Side-chain changes in a minibinder directed at a glutaredoxin domain-containing protein

The surface that the binder covered on its target, a glutaredoxin domain-containing protein, ran across a stretch of β-strands and onto a neighbouring helix. It offered hydrophobic side chains, exposed backbone groups and a few acidic residues. All structures and binding outcomes described here were computed, and none was measured.

Target sequence: MSCEKSFFIIIYGKDNCPHCVRAKEFAISKGLPFVYKTLGDGYTKEELIEKCSPIVPRTLPQIFLESDLDSIHIGGADDFISFVKNGFGEKK

Starting sequence of the 72-residue binder: QPLTPMELFVIFLRYMKKVGVSKAERDRYARNGAFSKKGVKEYKRFRKAFEKAGVSKRDLRAYDRFIKYLKQ

In silico complex, binder last:
């Protein structure tokens, strides 16, 4: 598929994480392109802390909107779902 | 093929960055649904800045459609 502008979602999650599953399933249900990374396998705590700086991540998942020139920190699962529903396609 | 609301938002974010809107502010817009009622108030300033930065008429119209959608 050819698209003039592209983006994708990065979900920083872990194993045995219901909110991480919820965020991933929501992205799938909306047809959003995404990458899911698992703590200890696809990234380290130190990498996530640096990416979220100056905000200190206290929970997982942490979710970002990625494009060519920007990496926007959306937040956790609830923030991500609200972002998609309230800002871009759906209202409650 | 028409752009989805998400693709329009990505275009908007690129223009915000180009005209000097800070990372913290761009994050806040994404997190808080910035183009809801609260964000619409700054519409004239952002649109004027985009025009000055050379944003195409087509993309300005896409931005206007996005803002109208958010006003609901």
């Amino acid at each position: 598929m050819s698209c003039e502008k592209s983006f994708f979602i990065i979900i920083y999650g872990k194993d045995n994480c219901p909110h991480c599953v919820r965020a991933k399933e929501f992205a799938i249900s909306k047809g959003l392109p995404f990458v899911y990374k698992t703590l200890g396998d696809g990234y380290t705590k130190e990498e996530l802390i640096e990416k979220c700086s100056p905000i200190v991540p206290r929970t997982l998942p942490q979710i970002f909107l990625e494009s060519d020139l920007d990496s926007i920190h959306i937040g956790g699962a609830d923030d991500f779902i609200s972002f998609v529903k309230n800002g871009f396609g759906e209202k409650k | 093929q028409p752009l989805t609301p998400m693709e329009l938002f990505v275009i908007f974010l690129r223009y915000m960055k180009k005209v000097g809107v800070s990372k913290a502010e761009r994050d806040r817009y994404a997190r808080n649904g910035a183009f809801s009622k609260k964000g619409v108030k700054e519409y004239k300033r952002f649109r004027k800045a985009f025009e000055k930065a050379g944003v195409s008429k087509r993309d300005l119209r896409a931005y206007d459609r996005f803002i109208k959608y958010l006003k609901q």

At the outset, Met6, Phe9, Val10 and Leu13 in binder helix 1 covered target Phe7, Leu65, Ile72 and Phe83. Helix 2 made polar contacts along target Asp70 to His73, and helix 4 reached target Gly89. Each step altered the current lead, the best design up to that point, and its changes were kept only if the prediction improved.

1. After p.Arg14Leu/p.Lys23His/p.Tyr69Lys, the binder was predicted to hold the target far more loosely than the starting design did. Arg14 in helix 1 had formed a salt bridge with target Asp68, Lys23 in helix 2 had hydrogen-bonded to the backbone of target Ser71, and Tyr69 in helix 4 had rested on target Gly89. The variant could not be placed reliably on the target, and the loss could not be traced to one change.

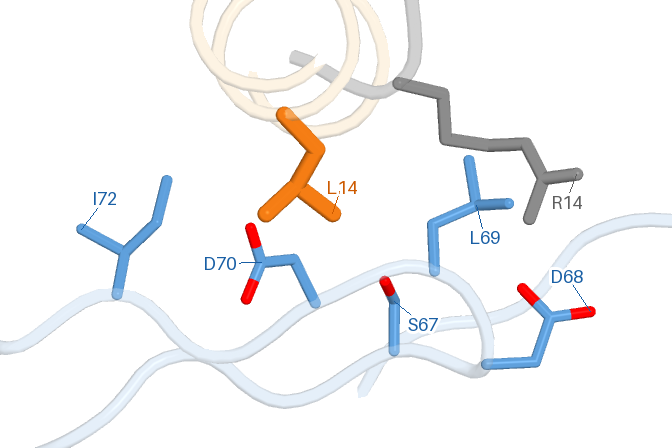
The change p.Arg14Leu near target Asp68 and Leu69, with the old side chain gray, the new one orange and target residues blue. Here and below, any dashes link polar atoms that lie close in one sampled model; a bond that most other predictions lack is treated as absent in the text.

2. Once p.Ala30Tyr/p.Arg58Asn was made, the modelled interaction was severely undermined. Ala30 in helix 2 had lain against target Phe83, whereas Arg58 in helix 4 had no lasting contact. No dependable complex emerged, but an aromatic ring may have been too large for a space that had held a methyl group.

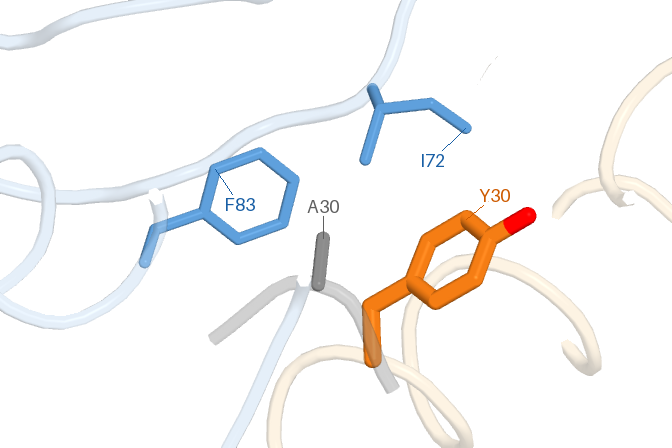
The change p.Ala30Tyr beside target Ile72 and Phe83.

3. Predicted affinity following p.Arg14Gly/p.Ala30Leu decreased relative to the current lead, and the binding geometry became uncertain. Glycine removed the side chain that had met target Asp68 and Leu69, and it generally destabilizes helices. Leucine added bulk facing target Phe83, so crowding was again plausible, though not isolated as the cause.

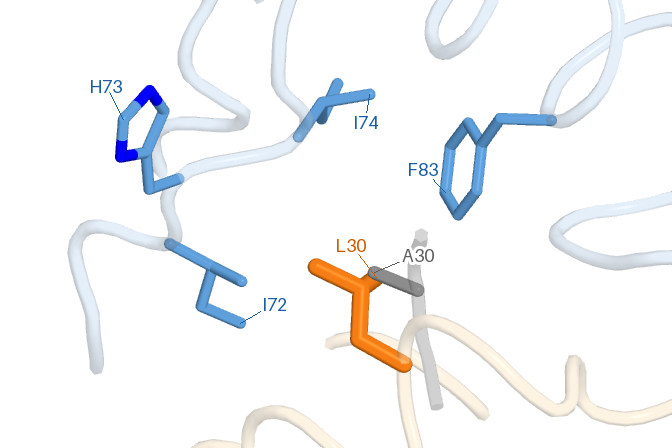
The change p.Ala30Leu with target Ile72, His73, Ile74 and Phe83.

4. After p.Arg14Glu/p.Lys17Asn/p.Asp27Asn, the binder was expected to grip the target more loosely than the current lead did. Position 14 became negative beside target Asp68, inviting repulsion. Lys17 in helix 1 and Asp27 in helix 2 had hydrogen-bonded to the target backbone at Leu69 and His73, respectively. The model was too uncertain to show whether the asparagines could do likewise.

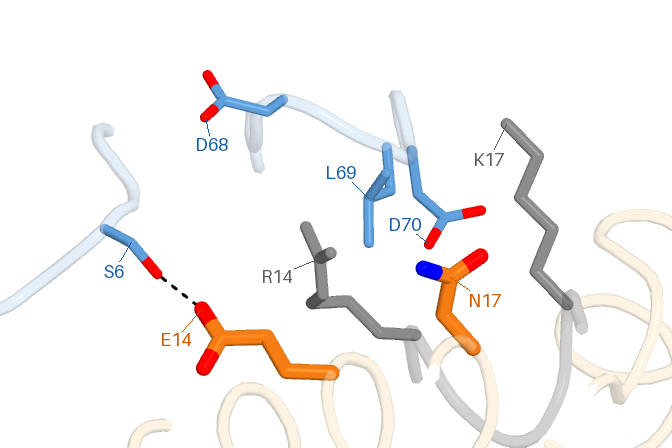
The changes p.Arg14Glu/p.Lys17Asn near target Asp68, Leu69 and Asp70.

5. Once p.Thr4Ser/p.Met6Ile/p.Tyr15Asn was made, the computed interaction was greatly strengthened, and this variant became the current lead. Ile6 kept methionine's contacts with target Phe7, Phe83 and Phe88 and added Gly87, while loop position 4 and helix 1 position 15 remained outside the interface. Elsewhere, binder Ala34 met target Phe83 and binder Leu70 gained a backbone hydrogen bond to target Lys91. Binder Ile11 left target Lys5, and the Arg14 salt bridge disappeared, suggesting that it was dispensable. The branched, less flexible isoleucine may have fitted the hydrophobic patch better, although the gain belonged to the three changes together.

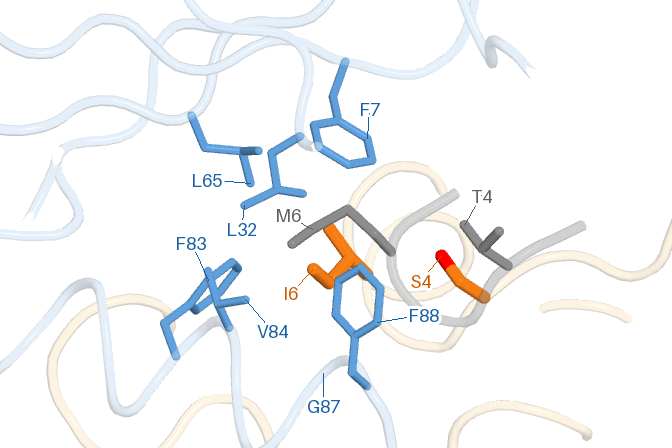
The changes p.Thr4Ser/p.Met6Ile with target Phe7, Phe83, Gly87 and Phe88.

6. Computed affinity following p.Ile6Leu/p.Tyr69Trp fell far below that of the current lead. In that lead, Ile6 sat among the target's phenylalanines, and Tyr69 hydrogen-bonded to the backbone of target Asn86 and Gly89. Leucine branched at a different carbon, and tryptophan replaced the phenol with a larger ring system. Without a trustworthy complex, their effects could not be separated.

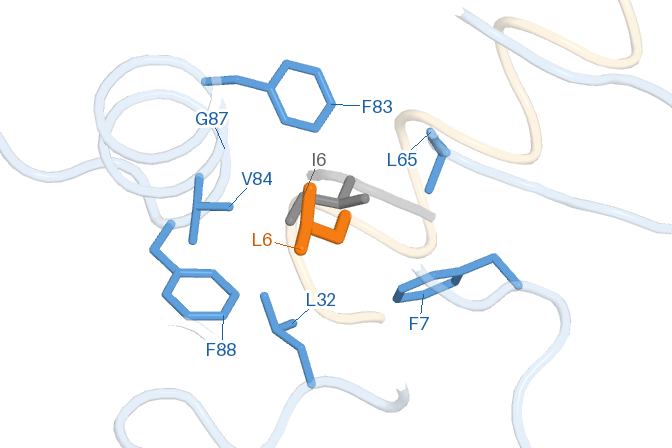
The change p.Ile6Leu among target Phe7, Leu65, Phe83 and Phe88.

7. After p.Val10Asp/p.Leu70Trp, the binder's predicted hold was far looser than the current lead's, and its placement was unresolved. Val10 in helix 1 had nestled against target Phe7 and Leu65, where burying a carboxylate would probably be costly. Leu70 in helix 4 had made a backbone hydrogen bond to target Lys91, which said little about how a larger side chain would fare.

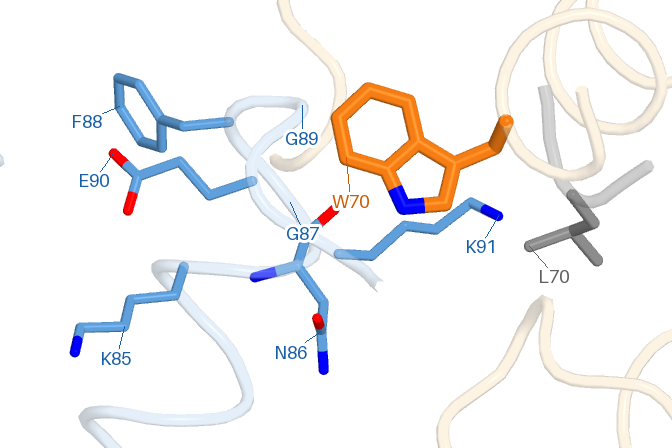
The change p.Leu70Trp, superimposed on the earlier complex, near target Gly89, Glu90 and Lys91.

8. Once p.Val10His/p.Phe35Gln was made, the predicted interaction was badly undermined. Binder Phe35, in the loop after helix 2, had covered target Phe83, Asn86 and Gly87, while Val10 had met target Phe7 and Leu65. No convincing arrangement was found for the variant. Both replacements were more polar and may have suited these largely nonpolar surfaces poorly.

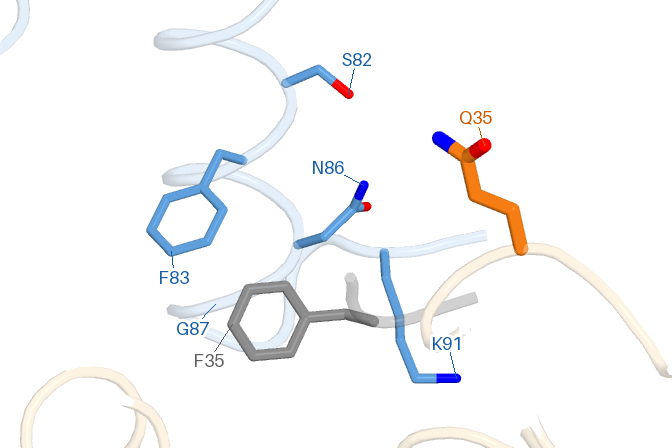
The change p.Phe35Gln, overlaid on the earlier complex, beside target Phe83, Asn86 and Gly87.

9. Modelled affinity following p.Arg14Met/p.Tyr69His/p.Leu70Arg decreased sharply against the current lead. Met14 still touched target Leu69 and also reached Lys5. His69 kept none of tyrosine's contacts, and Arg70 leaned on target Gly89 while the backbone bond to target Lys91 was lost. The binder also shifted: its Pro5 met target Phe88, but its Lys23 and Phe35 left target Ile72 and Phe83, respectively. The new contacts apparently did not make up for those lost.

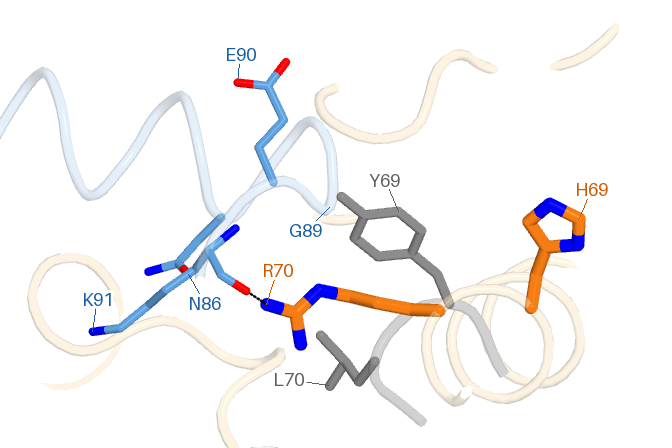
The changes p.Tyr69His/p.Leu70Arg near target Asn86, Gly89 and Lys91, with the old binder superimposed on the new arrangement.

10. After p.Lys17Met/p.Tyr69Glu, the binder was computed to hold on far more loosely than the current lead did. Methionine's side chain could not donate lysine's hydrogen bond to the backbone of target Leu69, and glutamate put a charge where a ring had lain against target Gly89 and Lys91. Either could have mattered, and the variant's own contacts could not be established.

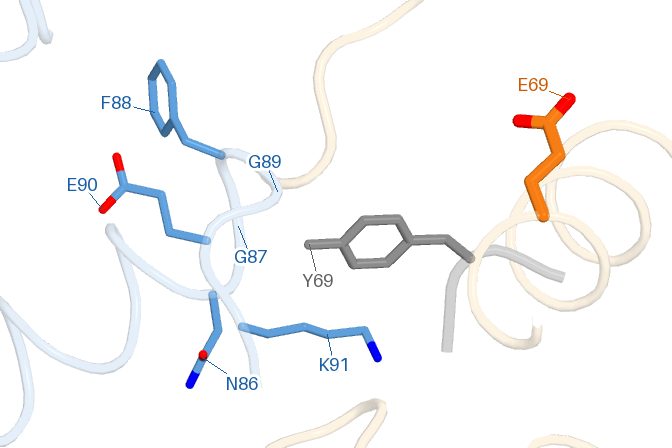
The change p.Tyr69Glu, laid over the earlier complex, with target Asn86, Gly89 and Lys91.

11. Once p.Arg28Ala/p.Tyr29Leu/p.Tyr69Trp was made, the modelled interaction was undermined. Trp69 touched only target Lys91, without tyrosine's hydrogen bonds. Binder Arg31 gained a hydrogen bond to the backbone of target Ile74, while binder Ala34 left target Phe83. Positions 28 and 29 in helix 2 had no persistent target contact before or after, so any effect of theirs was presumably indirect.

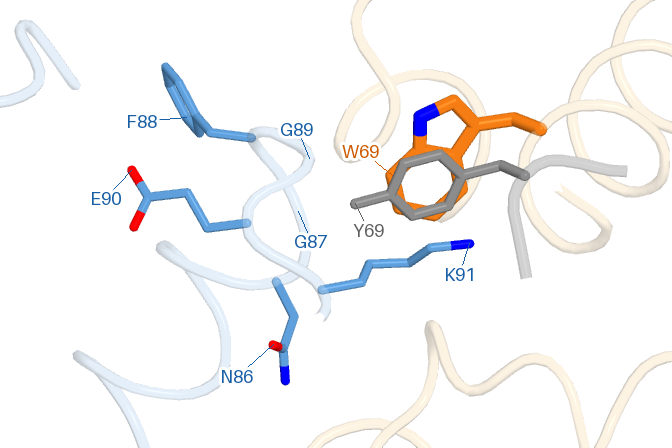
The change p.Tyr69Trp alongside target Asn86 to Lys91.

12. Expected affinity following p.Arg26Lys/p.Asp27Asn/p.Arg31His dropped steeply from that of the current lead, and no reliable binding mode remained. In helix 2, Arg26 had formed a salt bridge with target Asp70, while Asp27 and Arg31 had hydrogen-bonded to the backbone of target His73. All the replacements were polar, which suggested that reach, charge or geometry mattered here beyond polarity alone.

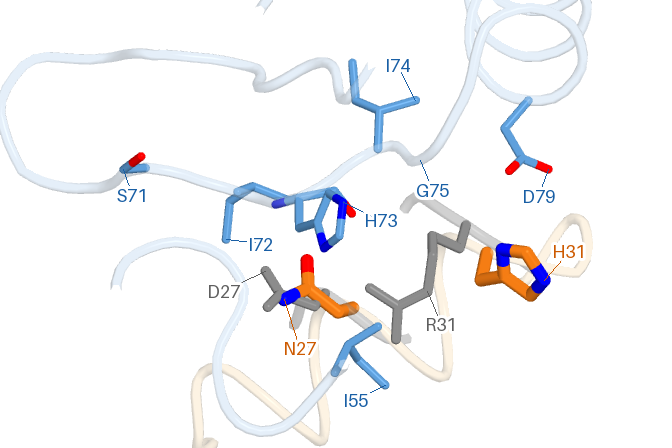
The changes p.Asp27Asn/p.Arg31His, superimposed on the earlier complex, near target His73, Ile74 and Asp79.

13. After p.Val19Ile/p.Phe46Tyr/p.Tyr69Trp, the binder's modelled grip was far looser than the current lead's. Trp69 lay against target Asn86, Gly87 and Lys91 without tyrosine's hydrogen bonds, and binder Ala34 again lost target Phe83. Positions 19 and 46, in helices 1 and 3, stayed outside the interface. The contacts did not explain so large a loss.

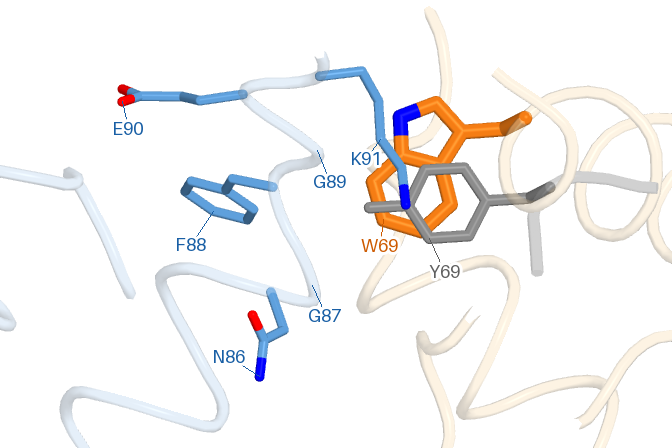
The change p.Tyr69Trp with target Asn86, Gly87 and Lys91.

14. Once p.Ile6Val/p.Phe9Gly/p.Leu70Arg was made, the computed interaction was greatly weakened, and the binder's position became doubtful. Valine shortened the side chain facing target Phe7 and Phe83, and glycine deleted the helix 1 ring that had met target Leu65 and Phe83. Reduced hydrophobic burial was a likely cause, though arginine at position 70, near target Lys91, could have contributed.

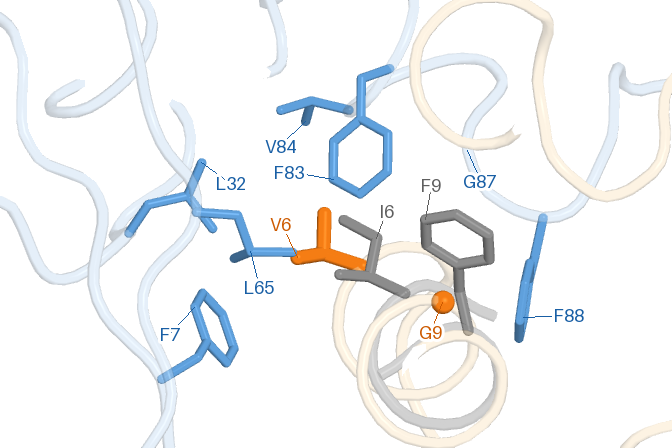
The changes p.Ile6Val/p.Phe9Gly facing target Phe7, Leu65 and Phe83.

15. Predicted affinity following p.Gly39Arg/p.Tyr69Trp increased over that of the current lead, and both changes were carried forward. Trp69 rested on target Gly87 and Gly89, whose lack of side chains could let a flat ring approach the backbone closely. Tyrosine's hydrogen bonds were lost, as were the contacts of binder Phe9 with target Leu65 and binder Leu70 with target Lys91. Arg39, like the glycine before it, made no lasting target contact, but it may have steadied helix 3. Since Trp69 had also appeared in steps 6, 11 and 13, the outcome seemed to depend on the accompanying changes.

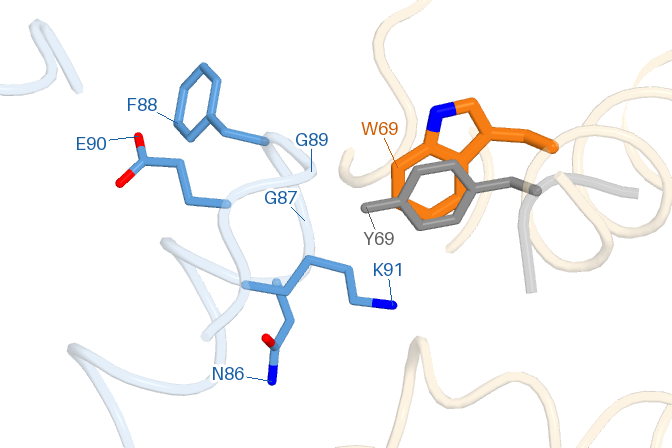
The change p.Tyr69Trp beside target Gly87, Phe88 and Gly89.

16. After p.Glu7Thr/p.Arg26Asn/p.Trp69Gln, the binder was predicted to hold the target far more loosely than the current lead did. Glu7 in helix 1 had hydrogen-bonded to target Ser6 and touched Phe7, Arg26 had paired with target Asp70, and Trp69 had covered the target glycines. The smaller, neutral replacements may have weakened any of these sites, but the model was too uncertain to show which.

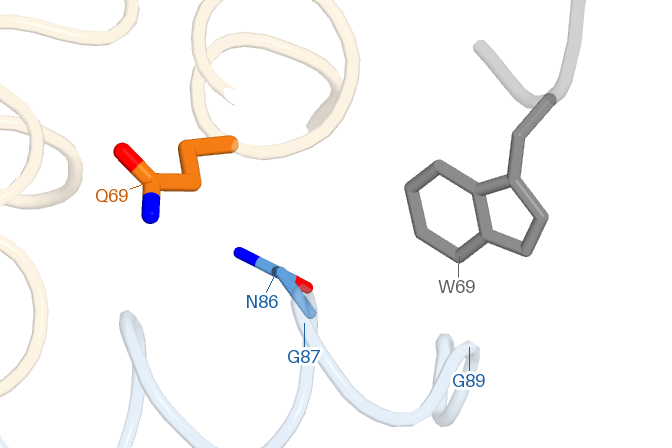
The change p.Trp69Gln, overlaid on the earlier complex, near target Asn86, Gly87 and Gly89.

17. Once p.Val10Leu/p.Lys17Arg/p.Phe35Leu was made, the predicted interaction was severely undermined. Each new residue kept its predecessor's contacts, while Leu10 also reached target Ser67 and Leu35 gained a backbone hydrogen bond to target Lys91. Binder Ile6 exchanged target Gly87 for Leu65, and binder Glu7 settled against target Ser6, but binder Lys23 and Ala34 lost target Ile72 and Phe83, respectively. A subtly poorer fit was possible, though these contacts did not account for the size of the decline.

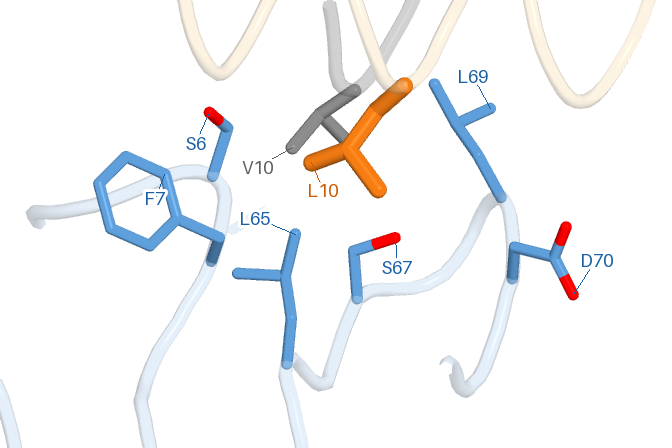
The change p.Val10Leu with target Phe7, Leu65 and Ser67.

The best design overall came from step 15. It carried p.Thr4Ser/p.Met6Ile/p.Tyr15Asn/p.Gly39Arg/p.Tyr69Trp and was predicted to bind far better than the starting design.

Final sequence: QPLSPIELFVIFLRNMKKVGVSKAERDRYARNGAFSKKRVKEYKRFRKAFEKAGVSKRDLRAYDRFIKWLKQ

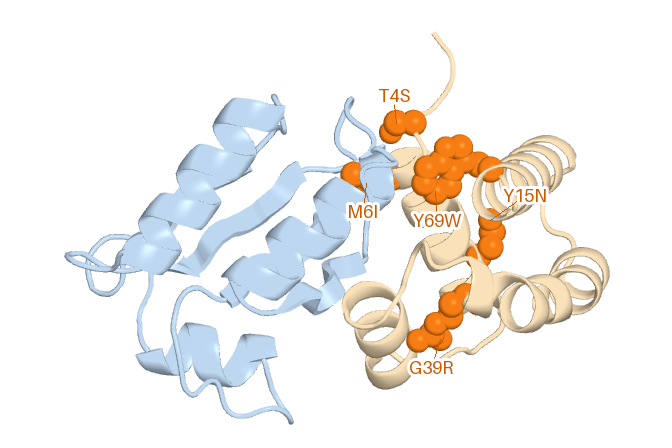
The whole final complex, with the target pale blue, the binder pale orange and side chains that differ from the start shown as orange spheres.

Against this target, the predictions favored a closely fitted hydrophobic face over target Phe7, Leu65, Ile72 and Phe83. Binder Ile6, Val10 and Leu13 supplied branched aliphatic side chains, Phe9 and Phe35 supplied rings, and Ala34 added a small nonpolar contact. Along the target's Leu69 to His73 segment, they favored binder Lys17, Lys23, Asp27 and Arg31 as hydrogen-bond partners for the backbone, with Arg26 opposite target Asp70. Binder Glu7 provided a polar partner for target Ser6. Near target Gly87 and Gly89, they favored a large aromatic residue at binder position 69, with tryptophan doing best when accompanied by Arg39.

The predictions disfavored variants with polar residues at binder positions 10 or 35, added bulk at 10 or 30, trimmed side chains at 6 and 9, altered polar contacts in helix 2, or lysine, glutamate, glutamine or histidine at 69. Even conservative exchanges on the hydrophobic face accompanied large predicted losses. Because every step combined several changes, each preference for an individual position remained an inference.